# Reading mutations in a minibinder against a Flavobacterium lumazine-binding protein

The starting design is an 88-residue minibinder that lays its first strand along an edge strand of its target, a Flavobacterium lumazine-binding protein (possibly a single domain of it). Binder loops reach the target's C-terminal end, and the binder's second helix presents several arginines to the neighbouring surface.

Target sequence: MRHTVLILLLIALTSFNSNRNEDEQKIVQKCFDLKRVMNFFQEKQIIILDNGKVSPKIKISINGQEVAFMTEKELTAKGIKAFIVFHKFDIKKDLASVYFRLDSEGMGAEIELEKQKSDWKVISEKVYEN

Starting design: QPLQLTPAEERELRILLRNRRRLRRGGGGGGEDAFTLNPVIITDNDNEDNSNPYYPPRRFASQQEAEERLQRIFERFLRRARERQAAA

Predicted starting complex, target first:
């Protein structure tokens, strides 16, 4: 009884964490598949501010380079000016709503996604710059 | 090989040209508000419209800085349009 309940709890906790990180990884990958977004990076590595909106444990490779997560302190110490800031990253069942900026280029992106058969599809994208 | 713009790209270009005209007039006015750029919405080739959220105008410290920024935005617009046409 106790052994079985403990095992089920462990499985549930492990499954729960794995599913969220997988969803975050897939959603971020889809955001960076968008040509309108990628036109701002050319062949440069994508750097994301670690501000708690997206797990820094996700692993994504874009343009042959891993996406890097950095704290504000690390960005300042390295003199990095070009980085993505996620301001919104909401996942509710099969819907995701994402807003991020690349302030060095004056770019903002508002992206809506829908989960279809365990994968995510962009259903709305609005990219702007000034 | 002349560049032919899609309707969405024509809308983007009109916004860029309005920004340029506003900069040229405002630069003669002497106010710091004259050095602002209205956002350019980068649309896809579908039925995208701009009836939804706006992004506030961006203010620059000088006309030169605003013009340099607008030139970079224009160059990025041209690159996207050329790449789209070459892929077709």
């Amino acid at each position: 009884m106790r052994h079985t309940v403990l095992i089920l709890l462990l499985i549930a906790l492990t499954s729960f964490n794995s599913n969220r990180n997988e969803d975050e990884q897939k959603i971020v990958q889809k955001c960076f598949d968008l040509k309108r977004v990628m036109n701002f990076f050319q062949e440069k590595q994508i750097i994301i501010l670690d501000n708690g909106k997206v797990s820094p444990k996700i692993k994504i490779s874009i343009n042959g380079q891993e996406v890097a997560f950095m704290t504000e302190k690390e960005l300042t110490a390295k003199g990095i000016k070009a980085f993505i800031v996620f301001h919104k990253f909401d996942i509710k069942k099969d819907l995701a709503s994402v807003y991020f900026r690349l302030d060095s280029e004056g770019m903002g992106a508002e992206i809506e996604l829908e989960k279809q058969k365990s994968d995510w599809k962009v259903i709305s994208e609005k990219v702007y710059e000034n | 090989q002349p560049l032919q713009l899609t309707p969405a790209e024509e809308r983007e270009l009109r916004i860029l040209l309005r920004n340029r005209r506003r900069l040229r007039r405002g630069g003669g006015g002497g106010g710091e508000d004259a050095f602002t750029l209205n956002p350019v919405i980068i649309t896809d080739n579908d039925n995208e419209d701009n009836s939804n959220p706006y992004y506030p105008p961006r203010r620059f410290a000088s006309q030169q800085e605003a013009e340099e920024r607008l030139q970079r935005i224009f160059e990025r617009f041209l690159r996207r349009a050329r790449e789209r046409q070459a892929a077709a």

All structures and binding effects described here are computed, and none has been measured. Each mutant is built from the best design so far, called the reference, and compared with it. Mutations always refer to binder residues.

## Arg76Gln

What happens when this arginine in the second helix becomes a neutral glutamine?

Prediction: The mutant ranks far worse. Arg76 rests against the target's Phe40 and forms salt bridges with its Glu105 and Glu129, whereas the mutant cannot be placed reliably. Glutamine is shorter and uncharged, so it probably cannot hold the two carboxylates.

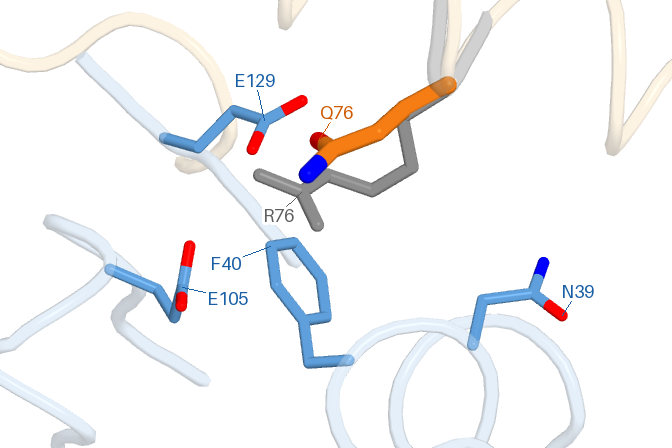
Arg76Gln overlaid on the reference pose near target Phe40, Glu105 and Glu129, with the old side chain gray, the new one orange and target residues blue. The close-ups each come from a single predicted structure, whose polar contacts are dashed; the discussion ignores those that don't recur across predictions.

## Thr43Pro and Tyr55Arg

How does the binder respond to proline in its first strand and arginine in the following loop?

Prediction: The pair is predicted to be severely damaging. In the reference, Thr43 makes a backbone hydrogen bond to target Arg36, and Tyr55 lies against target Tyr128. No dependable pose remains. Proline may disrupt the strand and arginine may pack poorly, but their effects cannot be separated.

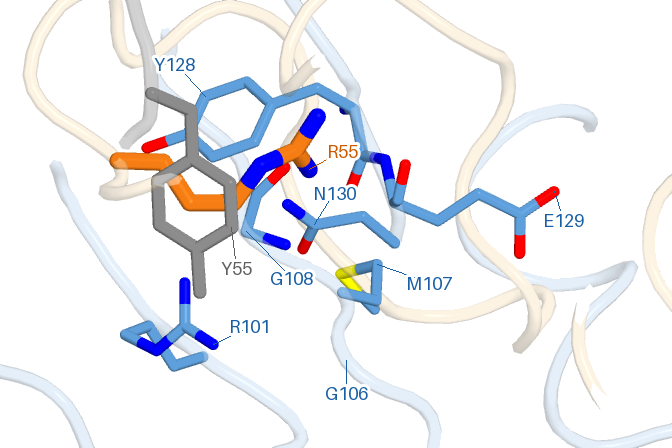
Tyr55Arg overlaid on the reference pose near target Tyr128, Glu129 and Asn130.

## Leu37Gly and Arg76Ser

What follows from shrinking both a loop leucine and the helical arginine?

Prediction: By the model, this mutant is much less likely to bind. Leu37 normally hydrogen-bonds through its backbone to target Asn130, but the mutant's placement is too uncertain to read contacts. Serine, like glutamine, removes the charge at 76, which could suffice, though glycine may also loosen the loop.

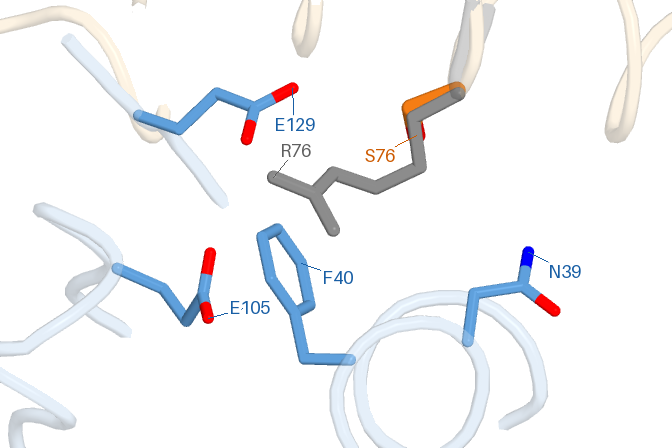
Arg76Ser overlaid on the reference pose near target Phe40, Glu105 and Glu129.

## Leu37Gly and Ile42Asn

And if that glycine comes with an asparagine in the strand?

Prediction: The result is a poorer predicted binder, with no clear pose. Ile42 pairs its backbone with target Val127 and packs against that residue and the target's Arg36, Phe40 and Glu129. Polar asparagine plausibly suits this partly hydrophobic patch less well, although Leu37Gly may contribute.

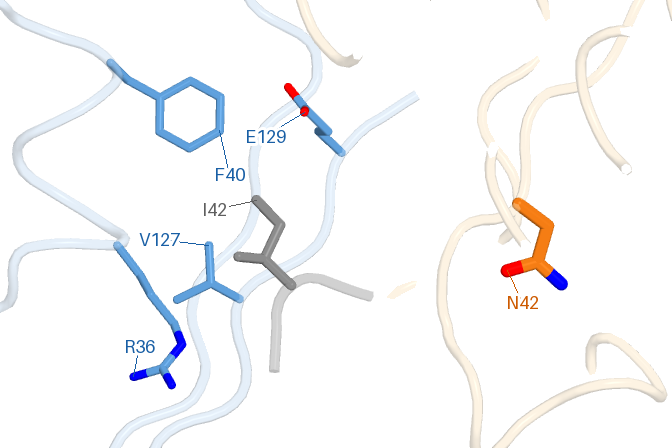
Ile42Asn overlaid on the reference pose among target Arg36, Phe40, Val127 and Glu129.

## Glu83Asp

Does it matter if an acid late in the second helix is one carbon shorter?

Prediction: The mutation is predicted to be tolerated, ranking about level with the reference. Glu83 only grazes target Asn39, and aspartate makes no lasting contact, so there seems little to lose. The starting design remains the reference.

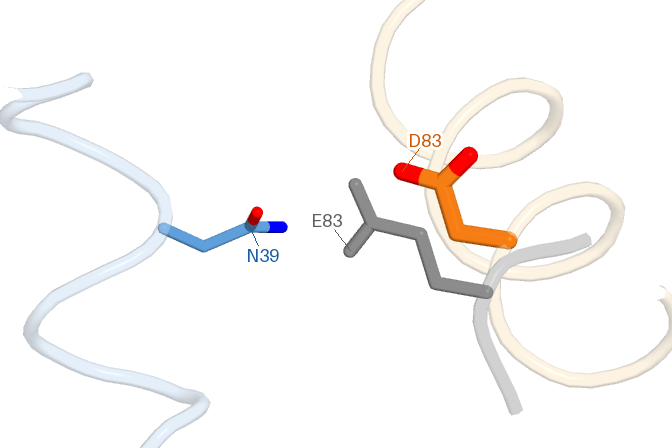
Glu83Asp beside target Asn39.

## Arg72Glu and Arg80Ser

What if one helical arginine turns acidic and another becomes small and neutral?

Prediction: The ranking falls sharply. Arg72 forms a salt bridge with target Glu105 and Arg80 leans on target Asn39, while the mutant finds no convincing pose. Glutamate at 72 would face a like charge, a plausible cause, but neither mutation is tested alone.

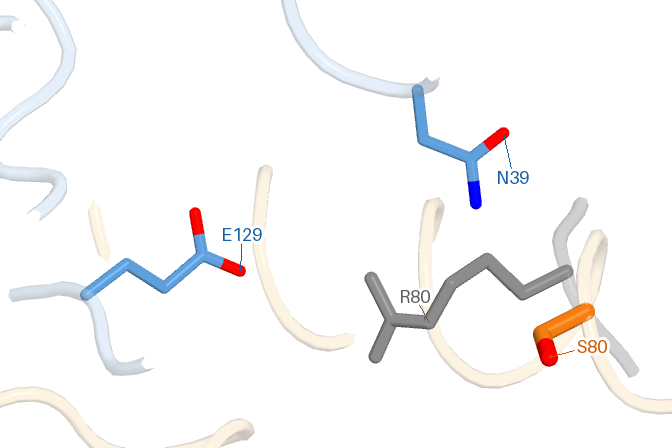
Arg80Ser overlaid on the reference pose near target Asn39 and Glu129.

## Pro39Tyr and Tyr55Pro

How does the design fare when a loop proline and a loop tyrosine trade identities?

Prediction: The mutant ranks worse and has no trustworthy placement. Pro39 only brushes target Glu129 and Asn130, while Tyr55 packs against target Tyr128. Moving a proline changes which backbone shapes are available, so either loop could be responsible.

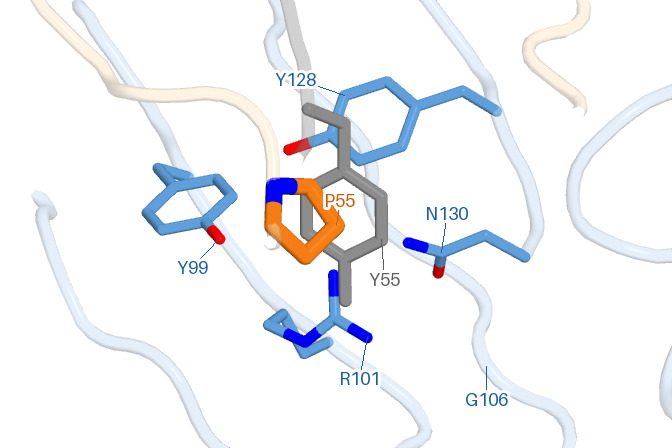
Tyr55Pro near target Arg101, Tyr128 and Asn130.

## Thr43Val

What does swapping a hydroxyl for a methyl group do in the strand?

Prediction: The mutation is predicted to be strongly advantageous, and this mutant becomes the reference. Thr43's backbone hydrogen bond to target Arg36 gives way to a glancing contact, while binder Glu48 gains a salt bridge with that arginine. Binder Arg58 shifts its hydrogen bond from the backbone of target Asn130 to that of Asp103, nearing the like-charged Arg101. Binder Arg69 loses its salt bridge and hydrogen bond to target Glu105.

These exchanges do not obviously explain so large a gain. Valine keeps threonine's strand-friendly branching, and its nonpolar surface may help the strand settle.

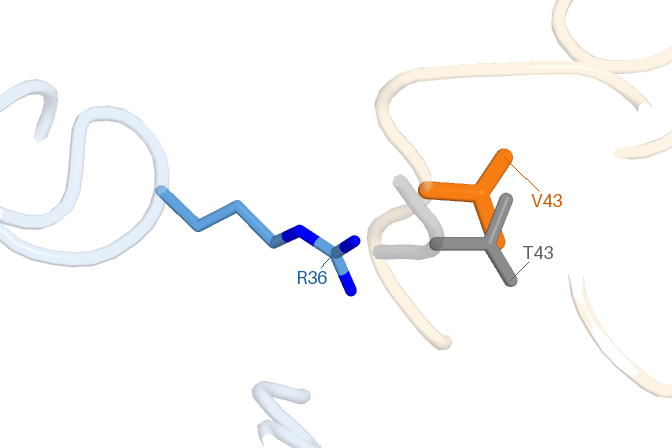
Thr43Val beside target Arg36.

## Glu48Arg

What is the effect of reversing this charge in the loop after the strand?

Prediction: This mutant is a poorer predicted binder than the Val43 reference. The salt bridge to target Arg36 disappears, and Arg48 makes no steady contact, perhaps because the two positive charges repel. Binder Arg58 and Arg69 regain hydrogen bonds to the target backbone, evidently without compensating.

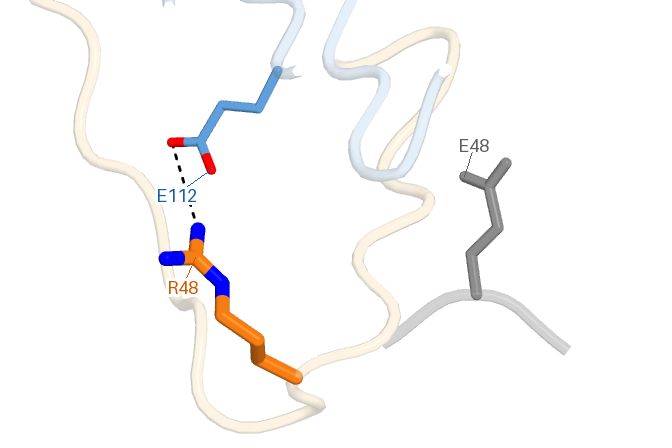
Glu48Arg near target Glu112, with the earlier binder overlaid on the new pose.

## Asp44Ser and Tyr55Pro

What happens when serine replaces the strand's aspartate and proline enters position 55?

Prediction: The model finds this mutant less likely to bind. In the reference, Asp44 forms a salt bridge with target Arg36, whereas Ser44 only skims target Glu125 and Lys126. Pro55 still packs against target Tyr128 but lacks the tyrosine's hydrogen bond to target Glu110.

Binder Val43 gains packing and backbone pairing, yet binder Glu48 also lets go of Arg36. Losing both salt bridges may matter, though neither mutation is isolated.

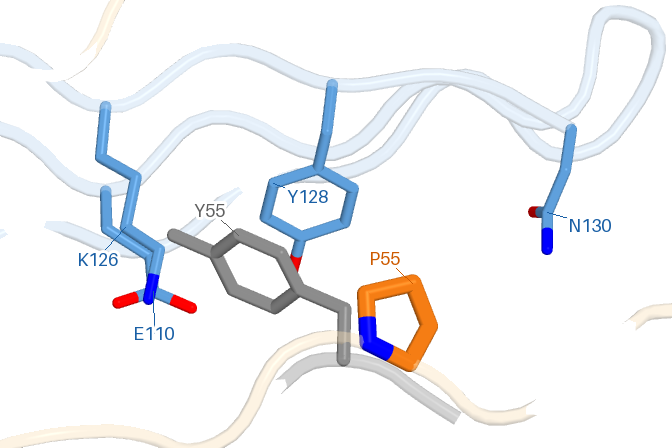
Tyr55Pro among target Glu110, Lys126, Tyr128 and Asn130.

## Tyr55Pro and Arg69Val

How does the same proline fare alongside a valine in the second helix?

Prediction: The mutant ranks better and becomes the reference, now carrying Val43, Pro55 and Val69. Pro55 gives up target Glu110 and nestles against target Lys126 and Tyr128. Arg69 had hydrogen-bonded to the backbones of target Ser104 and Asn130, and Val69 touches that region only lightly.

Binder Leu37, Ile42 and Val43 gain packing on target Asn130, Tyr128 and Arg36, respectively, although Ile42 leaves target Phe40 and Asp44 loses its salt bridge. A snugger strand may explain the gain. Because Tyr55Pro also appears in two poorer mutants, its value is uncertain and the credit belongs to the pair.

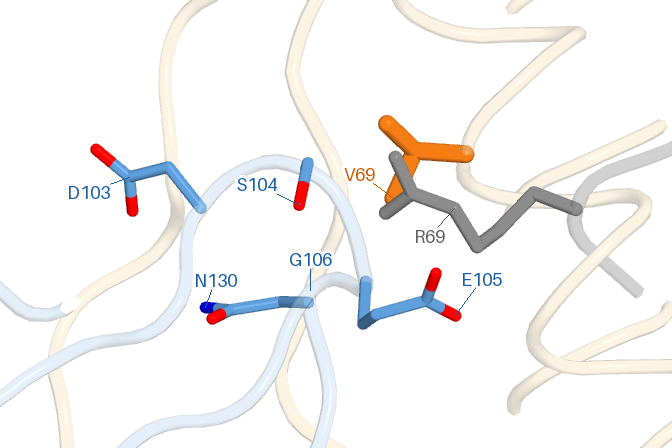
Arg69Val near target Asp103, Ser104, Glu105, Gly106 and Asn130.

## Pro55Glu

What if position 55 instead carries a flexible, acidic side chain?

Prediction: The change is predicted to be highly damaging. Pro55 packs against target Lys126 and Tyr128, but with glutamate no reliable pose emerges. The likely costs are a lost ring, a looser loop and a negative charge near target Glu110.

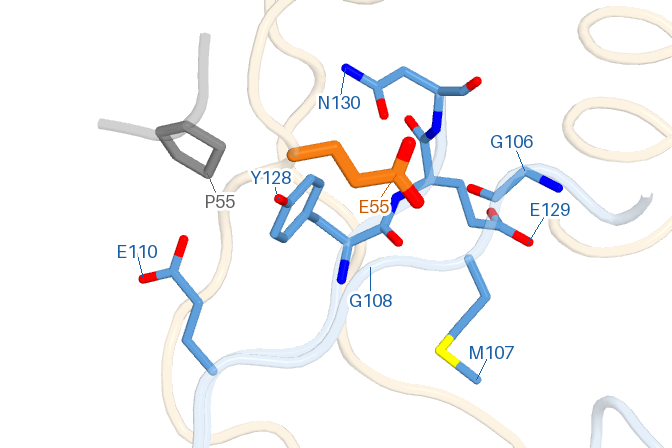
Pro55Glu overlaid on the reference pose near target Glu110, Tyr128 and Asn130.

## Ile73Glu

How does glutamate do in place of an isoleucine in the second helix?

Prediction: Binding becomes far less likely, by the model. Ile73 packs against target Glu129 and Asn130, and the mutant has no well-defined placement. Replacing a hydrophobic contact with a carboxylate next to another acid probably brings both repulsion and a cost for shedding water.

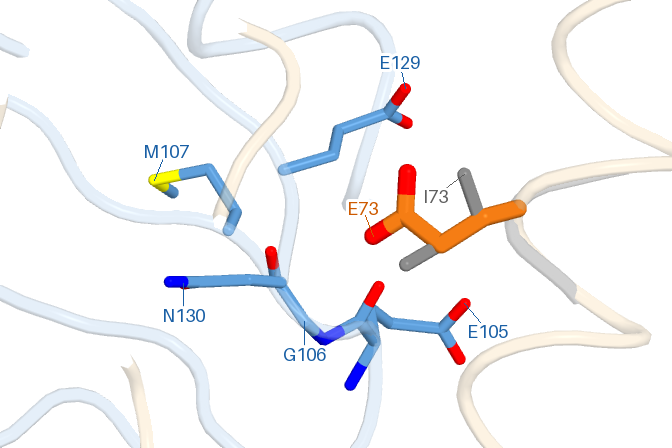
Ile73Glu overlaid on the reference pose near target Glu105, Glu129 and Asn130.

## Asn45Glu

What does glutamate do just beyond the end of the strand?

Prediction: The mutant ranks far below the reference. Asn45 pairs its backbone with target Glu125, whereas Glu45 holds no steady contact. The pose shifts, and binder Val43 loses its backbone bond to target Val127 and its packing on target Arg36 and Glu125. Charge repulsion or altered backbone preferences may be peeling the strand away.

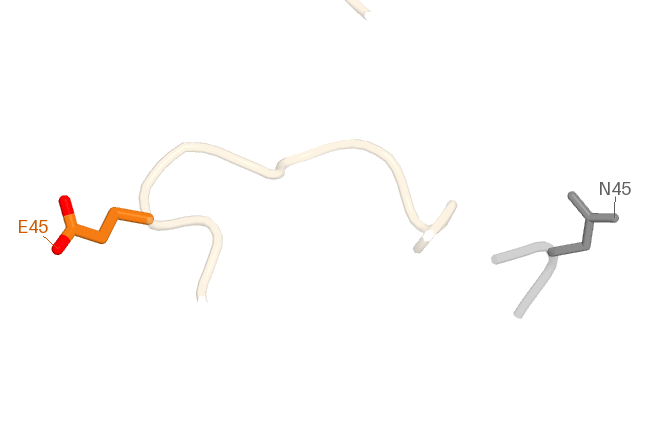
Asn45Glu, with the earlier binder overlaid on the new pose and no target residue near enough to draw.

## Pro39Tyr and Pro55Val

What follows when these two loop prolines become tyrosine and valine?

Prediction: This is a much poorer predicted binder. Pro39 now packs against target Tyr128 and Asn130, but Tyr39 makes no lasting contact. Val55 keeps target Tyr128 and loses Lys126. Binder Ile41 and Tyr54 pick up contacts, while Ile42 loses its pairing with target Val127. The prolines may help align the strand, though their separate roles are unresolved.

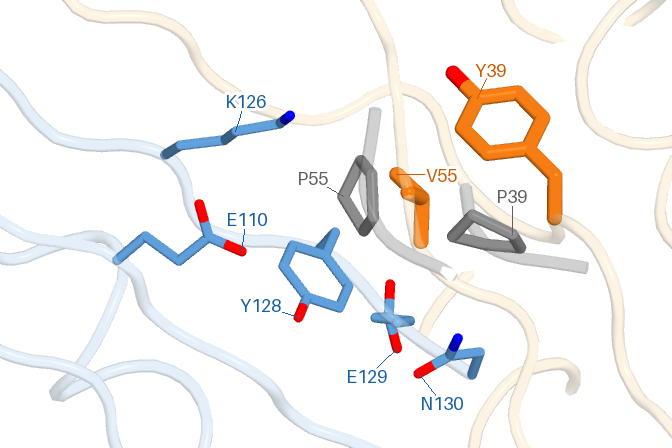
Pro39Tyr and Pro55Val near target Lys126, Tyr128, Glu129 and Asn130.

## Asp46Asn and Asn52Lys

What comes of making the loop after the strand more positive?

Prediction: The pair is predicted to be tolerated, with essentially no change in rank. Both original residues merely graze target Ser124 and Lys126. Asn46 adds a hydrogen bond to Ser124, while Lys52 stays peripheral. The reference is unchanged.

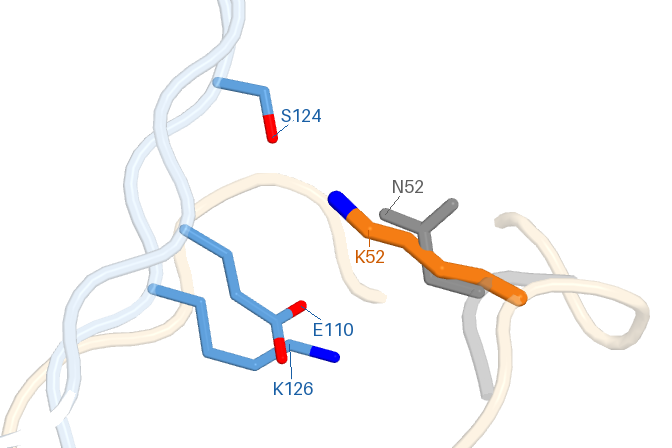
Asn52Lys near target Glu110, Ser124 and Lys126.

## The final design

The best design carries Thr43Val, Tyr55Pro and Arg69Val. It ranks far better than the start, and its interface is predicted with confidence.

Final sequence: QPLQLTPAEERELRILLRNRRRLRRGGGGGGEDAFTLNPVIIVDNDNEDNSNPYPPPRRFASQQEAEEVLQRIFERFLRRARERQAAA

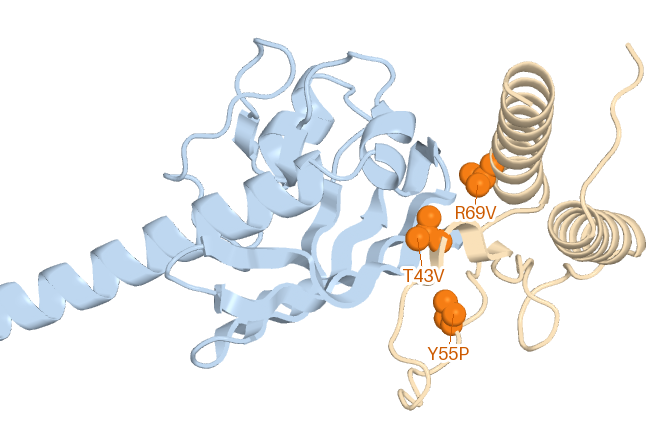
The final complex, with the target pale blue, the binder pale orange and side chains that differ from the start shown as orange spheres.

## What this target wants

The predictions favor a binder strand paired with target residues 125 to 129, through the backbones of binder Val40, Ile42, Val43 and Asn45. Valine at 43 is the clearest single gain, and hydrophobic isoleucine appears to suit 42. Binder Pro39 and Pro55 supply rigid rings against target Tyr128, although Pro55 is favored only in the company of Val69.

On the second helix, the model favors arginine at 76 to bridge target Glu105 and Glu129, and a hydrophobic side chain at 73. Binder Arg72 and Arg80 add salt bridges to those acids, with less direct evidence of their importance.

The predictions argue against glutamate at binder positions 45, 55 and 73, arginine at 48, and removing the charge at 76. Glycine at 37, tyrosine at 39, proline at 43 and glutamate at 72 are suspect but tested only in pairs. Peripheral positions 46, 52 and 83 tolerate the changes tried.